Scientist: The target is the glycine cleavage system H protein of Chromobacterium violaceum. Its site spans strands, loops and a helical stretch, with exposed hydrophobic side chains among acidic ones. The binder is a nanobody.

The target sequence is: MSNIPAELKYVDSHEWLRLEADGSVTVGITAHAQELLGDIVFVELPKVGASLAKDEQAGVVESVKAASDVYCPIAGEVLAVNEELEGEPELANSDPYGDGWFFKIKPANAADLNGLMDAAAYAKEIGA

The starting design is: QVQLVESGGGLVQAGGSLRLSCAASESISSFHRIGWFRQAPGPEREFVATIRLSDGKLYYRNSVKGRFTISRDNAKNTVYLQMNNMKPEDTAVYYCAAMVFIDSNGKELEYYWGQGTQVTVSS

Co-folded model of the target and the binder:
């Protein structure tokens, strides 16, 4: 069964979002997503400074079995990307909620997080 | 049907160098990405180096940065991997891989893989 941290927000495309103390939002893929993909061998991350619309493609994650788009579930500006993940993509497998984070945004409106799934809703979505 | 043929593998001493080549059966400028993966004895192929062909951006695995260089010759439809200061942990089968989008929306990917070339680094 996938680990689903209680404090995060989730979407059905299997991204997680964490609201940080400074108001930024960190985005990554869930433990469930990395299980479906298998061993991850490449990631493509958004450009720092890009403005992303709600549900805009922000990047790509690839295993030897599959590729999946990574979306930005809420509108925002990219503040940072995880350069360590680009050079060590397997961090998304081993630590999806920690060192395997993908990118960080300044949300256009932090209240947009309120429309996303909490951990219980996401658990129901993936049949956990 | 894209075909990729690797060459240049072999045995090398630690600290030595090898250069791998990958010849493609069609123009490499038609691919989204092309580059190198490797598989040591064990579970999975790992990314080594790749070129995004739309803008020429280069990507390297952290453990090879500064030691390996990916390059291309579009006229020869060939991609190269120059491997310097080689270490025993670089021992693996090296695969050339190309990725293309197979749909008009850029959401479905197809990988083309070469047969692989063995690289062995001895101490």
């Amino acid at each position: 069964m996938s680990n689903i941290p209680a404090e995060l927000k989730y979407v059905d495309s299997h991204e997680w979002l964490r609201l940080e103390a400074d108001g930024s939002v960190t985005v990554g893929i869930t433990a469930h997503a990395q299980e479906l993909l298998g061993d991850i061998v490449f990631v493509e991350l958004p450009k720092v400074g890009a403005s992303l619309a709600k549900d805009e493609q922000a990047g790509v994650v690839e295993s030897v079995k599959a590729a999946s788009d990574v979306y930005c579930p809420i509108a925002g500006e990219v503040l940072a990307v995880n350069e360590e993940l680009e050079g060590e993509p397997e961090l998304a497998n081993s630590d999806p909620y920690g060192d395997g984070w993908f990118f960080k945004i300044k949300p256009a409106n932090a209240a947009d997080l309120n429309g996303l799934m909490d951990a219980a809703a996401y658990a129901k979505e993936i049949g956990a | 049907q894209v075909q990729l043929v690797e060459s240049g593998g072999g045995l090398v001493q630690a600290g030595g160098s090898l250069r791998l080549s990958c010849a493609a059966s069609e123009s490499i400028s038609s691919f989204h990405r092309i580059g190198w993966f490797r598989q040591a004895p064990g579970p999975e192929r790992e990314f080594v180096a790749t070129i995004r062909l739309s803008d020429g951006k280069l990507y390297y695995r952290n453990s090879v940065k500064g030691r390996f260089t990916i390059s291309r010759d579009n006229a020869k439809n060939t991609v190269y991997l120059q491997m310097n200061n080689m270490k025993p942990e670089d021992t693996a089968v090296y695969y050339c891989a190309a990725m293309v989008f197979i749909d008009s929306n850029g959401k479905e990917l197809e990988y083309y893989w070469g047969q692989g070339t063995q690289v062995t680094v001895s101490s």

Colleague: Numbering runs sequentially along each chain, without an antibody scheme. All structures and binding outcomes here are computed, not measured.

Scientist: In the binder's CDR2, R52 forms a salt bridge with the target's E44. What does R52K do?

Colleague: The variant ranks far higher and becomes the best design so far. Lysine keeps the bridge and also lies against E44, while the binder's L109 gains a backbone hydrogen bond with the target's K65. The slimmer side chain may let the surfaces settle together.

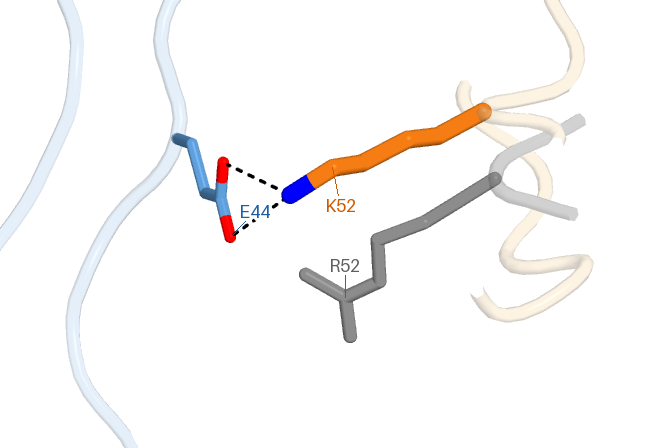
R52K beside the target's E44, with the old side chain gray, the new one orange and target residues blue. Here and below, any dashes link polar atoms that lie close in one sampled model; the text goes by what most predictions agree on, which may be fewer bonds.

Scientist: The binder's Y111, in CDR3, now rests on the target's V64. How does Y111P compare?

Colleague: It ranks far lower. Proline touches the target's K65 instead, and the binder's H32 loses its hydrogen bond to the target's E62. Proline's constrained backbone may reshape the loop.

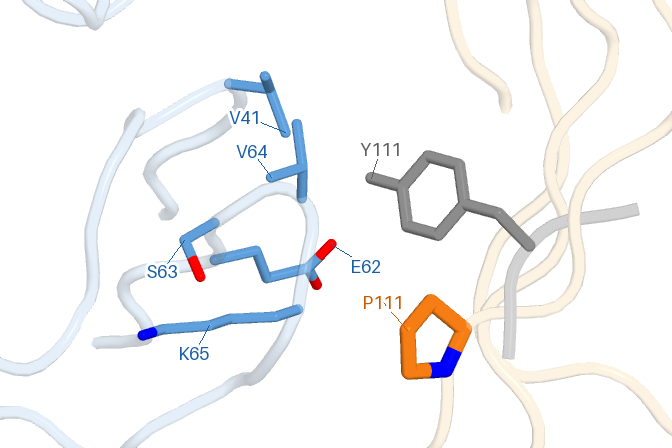
Y111P with the target's E62, V64 and K65.

Scientist: In CDR1, R33 lies against the target's F42 and pairs with its E62. What about R33G?

Colleague: That ranks far lower. Glycine makes no lasting contact, and the binder's K52 switches from the target's E44 to E62. Arginine probably suits this spot because its stem covers a ring while its tip reaches an acid.

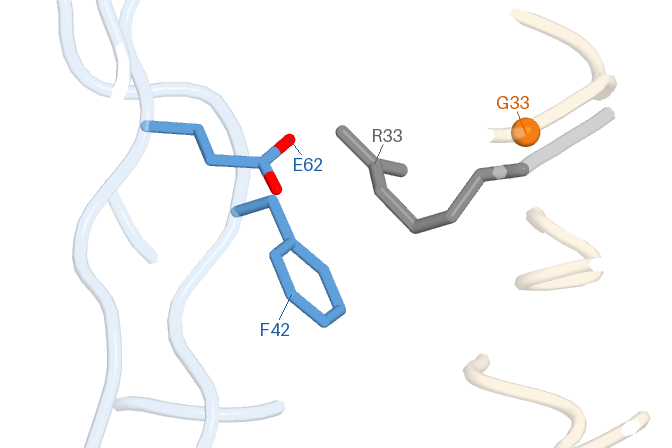
R33G with the target's F42 and E62.

Scientist: Take Y59H with Y111N. Y59, in CDR2, touches the target's F42 and E86, and Y111 its V64.

Colleague: Together they rank far lower. Histidine keeps only F42, and asparagine stays on V64, hydrogen-bonding to its backbone. The binder's K52 loses its salt bridge. Smaller side chains may fill the interface poorly, though neither replacement can be singled out.

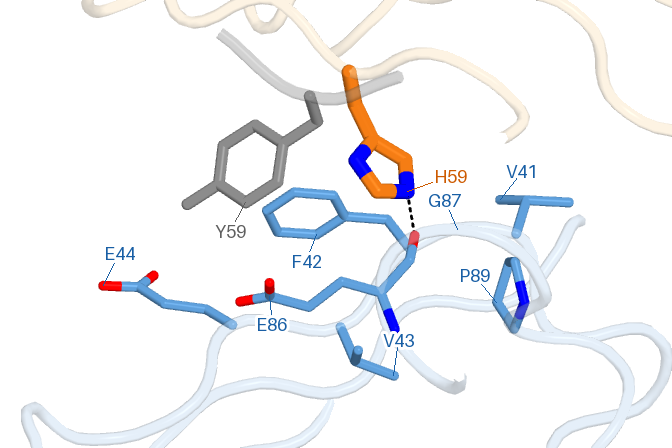
Y59H with the target's F42, E44 and E86.

Scientist: And M99I with K107R, in CDR3? M99 has no consistent contact, and K107 shares a backbone hydrogen bond with the target's A67.

Colleague: This variant ranks higher, and both replacements carry forward. Isoleucine also makes no consistent contact, while arginine keeps the backbone bond and adds a salt bridge to the target's D69. That bridge is a plausible cause, but its effect isn't isolated.

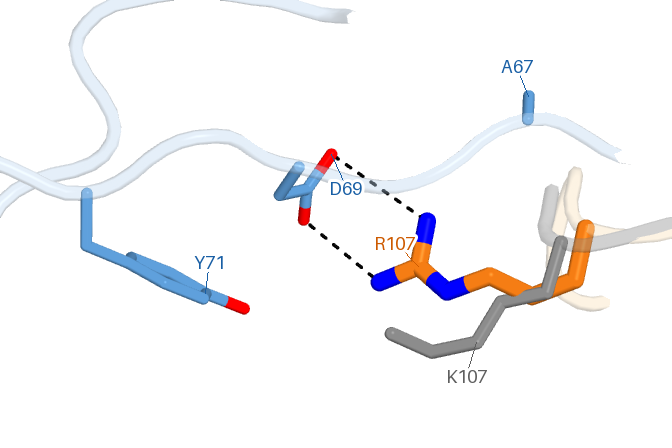
K107R with the target's A67, D69 and Y71.

Scientist: What happens with Y59G, where tyrosine touches the target's F42 and E86?

Colleague: The design ranks lower. Glycine reaches neither, and the binder's K57 loses its salt bridge to E86. The ring seems to support this edge of the interface.

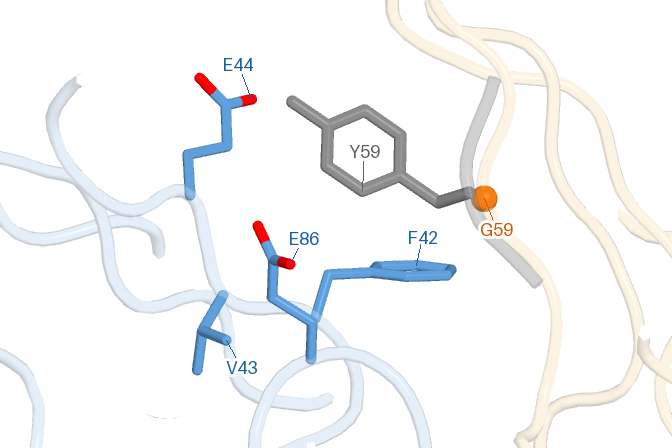
Y59G with the target's F42 and E86.

Scientist: Consider R33K with Y111L. R33 engages the target's F42 and E62, and Y111 its V64.

Colleague: The pair ranks far lower. Yet lysine and leucine keep those same partners, so the contacts don't explain the drop.

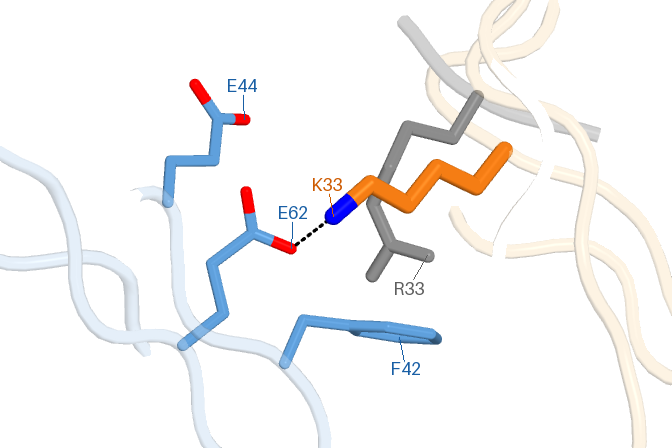
R33K with the target's F42, E44 and E62.

Scientist: How about T50V, N105E and G106L? T50, in CDR2, touches the target's F42. In CDR3, N105 has no regular partner and G106 grazes the target's A67.

Colleague: They rank higher, giving a new best design so far. Valine stays on F42, E105 remains unpartnered, and L106 only brushes the target's A66 and A67. The binder's F37 and F47 now meet F42, and its R33 also pairs with the target's E44. Swapping a hydroxyl for a methyl may suit the ring of F42, though the three replacements share the credit.

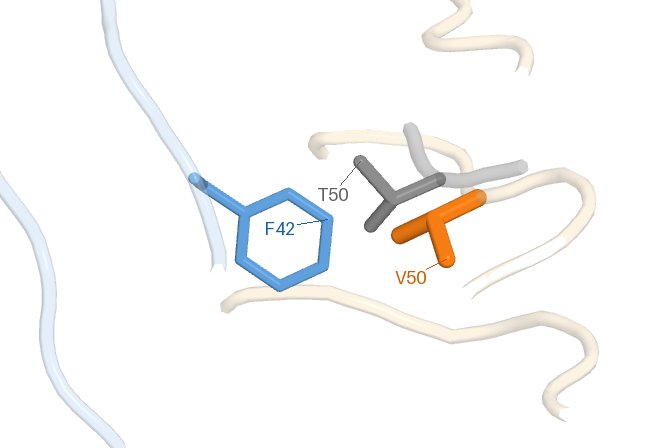
T50V with the target's F42.

Scientist: So R33 now touches the target's F42 and bridges its E44 and E62. What does R33P give?

Colleague: A variant that ranks far lower, with no reliable binding arrangement predicted. Proline cannot form those bridges and may also distort CDR1.

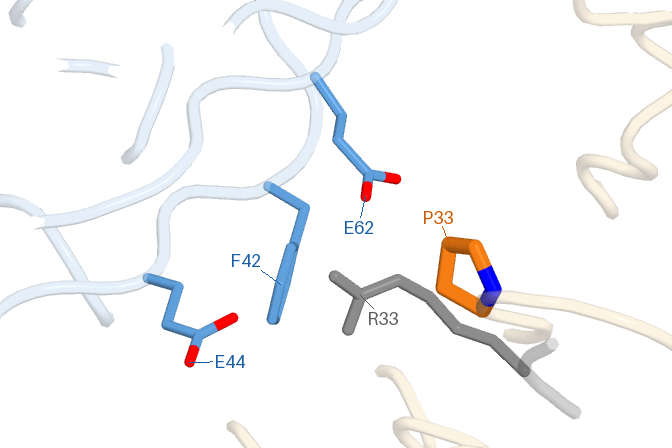
R33P with the target's F42, E44 and E62.

Scientist: Next come H32Y, Y59N and R107Q. H32, in CDR1, hydrogen-bonds to the target's E62, Y59 touches its E86, and R107 holds its A67 and D69.

Colleague: This combination ranks lower. Tyrosine keeps the bond to E62, and asparagine touches the target's F42 instead of E86. Glutamine retains A67 but offers D69 only a neutral hydrogen bond. Losing the charge or the ring at 59 could account for it.

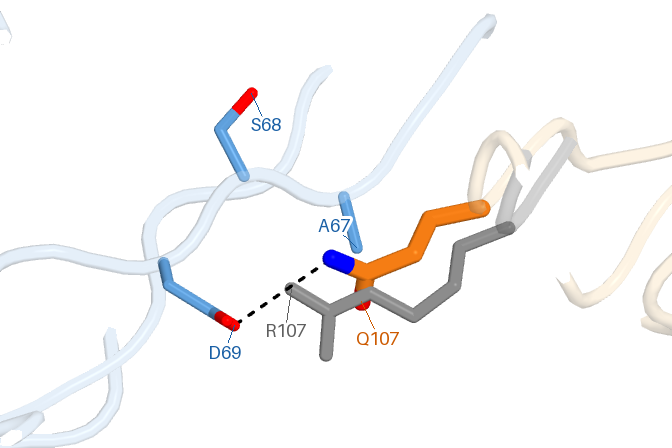
R107Q with the target's A67, S68 and D69.

Scientist: What of K52N, R107S and L109Y? K52 pairs with the target's E44, and R107 holds its A67 and D69. L109, in CDR3, lies against its E62, K65 and A66, with a backbone bond to K65.

Colleague: Far lower is where they rank. Hydrogen bonds replace the salt bridges to E44 and D69, tyrosine sits on E62 and A67, and the backbone bonds to K65 and A67 disappear. Lost charge pairing and a displaced CDR3 may both contribute.

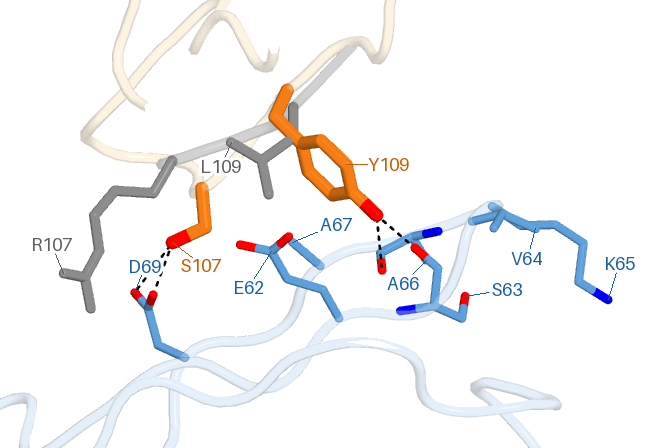
L109Y and R107S with the target's E62, K65, A67 and D69, the old binder laid onto the new pose.

Scientist: Suppose R33P comes with R107H. R33 engages the target's F42, E44 and E62, and R107 its A67 and D69.

Colleague: That variant ranks far lower, and its placement on the target is uncertain. R33P alone does the same, so this says little about histidine.

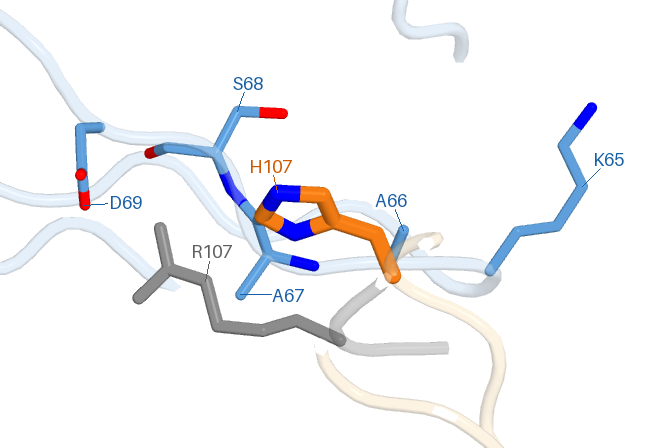
R107H with the target's K65, A67 and D69, the variant laid onto the earlier design's pose.

Scientist: And L106P with L109Y? L106 skims the target's A66 and A67, while L109 contacts its E62, K65 and A66.

Colleague: These rank lower. Proline has no lasting contact, and tyrosine lies on the target's V60 and A67, without the backbone bond to K65. The ring may be a poor fit, although proline could also bend the loop.

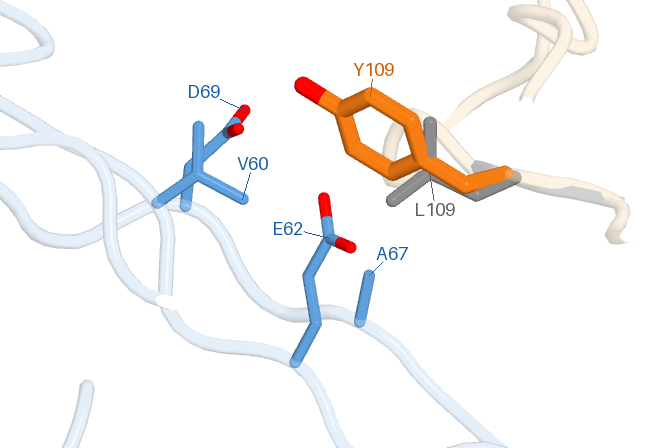
L109Y with the target's V60, E62 and A67, the old binder laid onto the new pose.

Scientist: Take H32Y, R107I and L109H. H32 bonds to the target's E62, R107 to its A67 and D69, and L109 to its K65 backbone.

Colleague: The set ranks lower. Tyrosine bonds to the target's E44, histidine bonds to E62, and isoleucine only grazes the K65 to A67 stretch. The new bonds apparently don't make up for losing the D69 bridge and CDR3's backbone pairing.

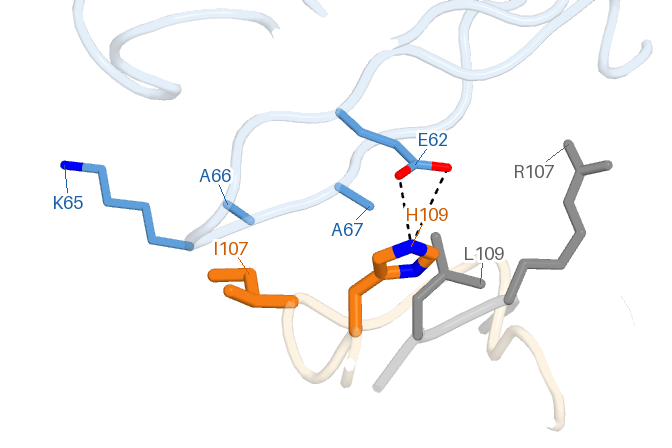
L109H and R107I with the target's E62, K65, A66 and A67, the old binder laid onto the new pose.

Scientist: What about L106V, where leucine just brushes the target's A66 and A67?

Colleague: It ranks about the same, so leucine stays. Valine only skims A67, suggesting that this side chain contributes little.

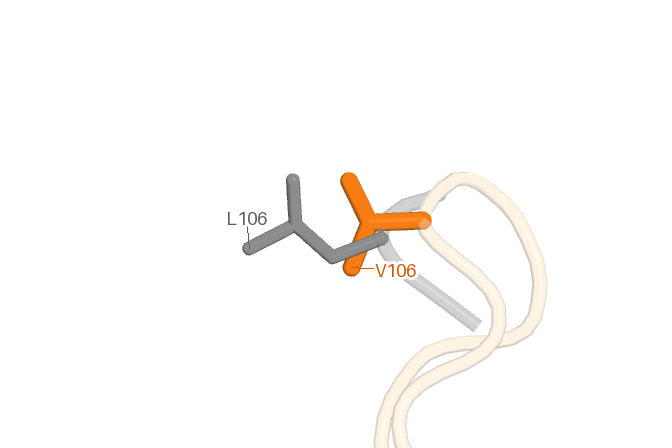
L106V, with no target residue close enough to be drawn.

Scientist: How do R33L and E108W fare? R33 engages the target's F42, E44 and E62, and E108, in CDR3, lightly touches its K65 and A66.

Colleague: They rank far lower. Leucine keeps F42 but forms no salt bridges, tryptophan grazes K65, and the binder's F37 and F47 lose F42. Hydrophobic contact alone is probably insufficient at 33, though tryptophan may contribute to the drop.

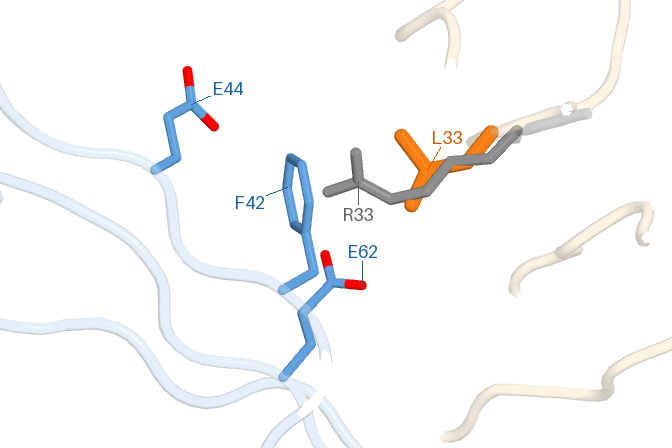
R33L with the target's F42, E44 and E62.

Scientist: And L106Y, in place of the leucine that skims the target's A66 and A67?

Colleague: It ranks roughly level and isn't carried forward. Tyrosine only brushes A67, so the position seems tolerant of size.

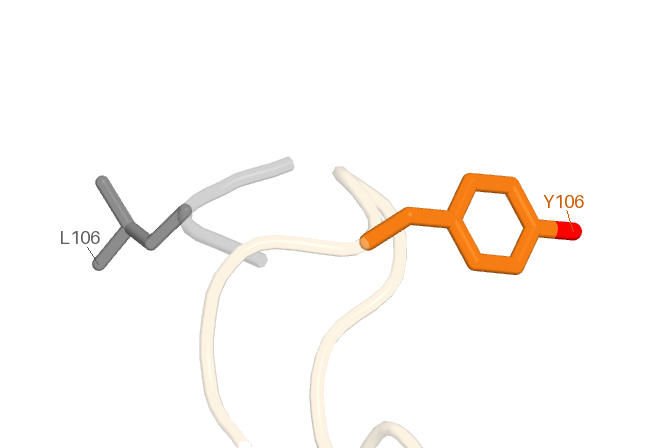
L106Y, the old binder laid onto the new pose, with no target residue close enough to be drawn.

Scientist: Which design comes out best overall?

Colleague: The one carrying R52K, T50V, M99I, N105E, G106L and K107R. It ranks far higher than the start, with a confidently predicted interface.

Its sequence is: QVQLVESGGGLVQAGGSLRLSCAASESISSFHRIGWFRQAPGPEREFVAVIKLSDGKLYYRNSVKGRFTISRDNAKNTVYLQMNNMKPEDTAVYYCAAIVFIDSELRELEYYWGQGTQVTVSS

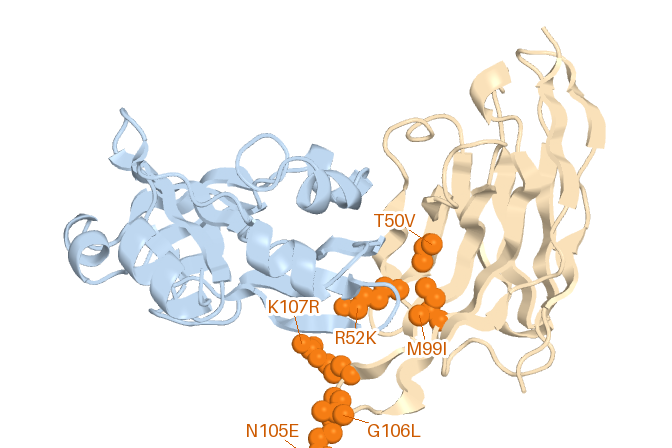
The whole final complex, with the target pale blue, the binder pale orange and side chains that differ from the start as orange spheres.

Scientist: What does this target want from a binder?

Colleague: The predictions favor hydrophobic cover for the target's F42, supplied by the binder's F37, F47, V50 and I99, with positive charges around it. Arginine at 33 pairs with the target's E44 and E62, lysine at 52 with its E44, and arginine at 107 with its D69. The binder's K57 and R61, never varied, meet the target's E86 and E90.

They also favor tyrosines at binder positions 59 and 111, against the target's E86 and V64, and leucine at 109, where CDR3 pairs its backbone with the target's K65. Position 106 accepts leucine, valine or tyrosine. The changes to avoid are replacing R33, putting proline at 111 and stripping the ring from 59. Neutral residues at 52 or 107 and rings at 109 also look unfavorable, though that evidence comes only from combined replacements.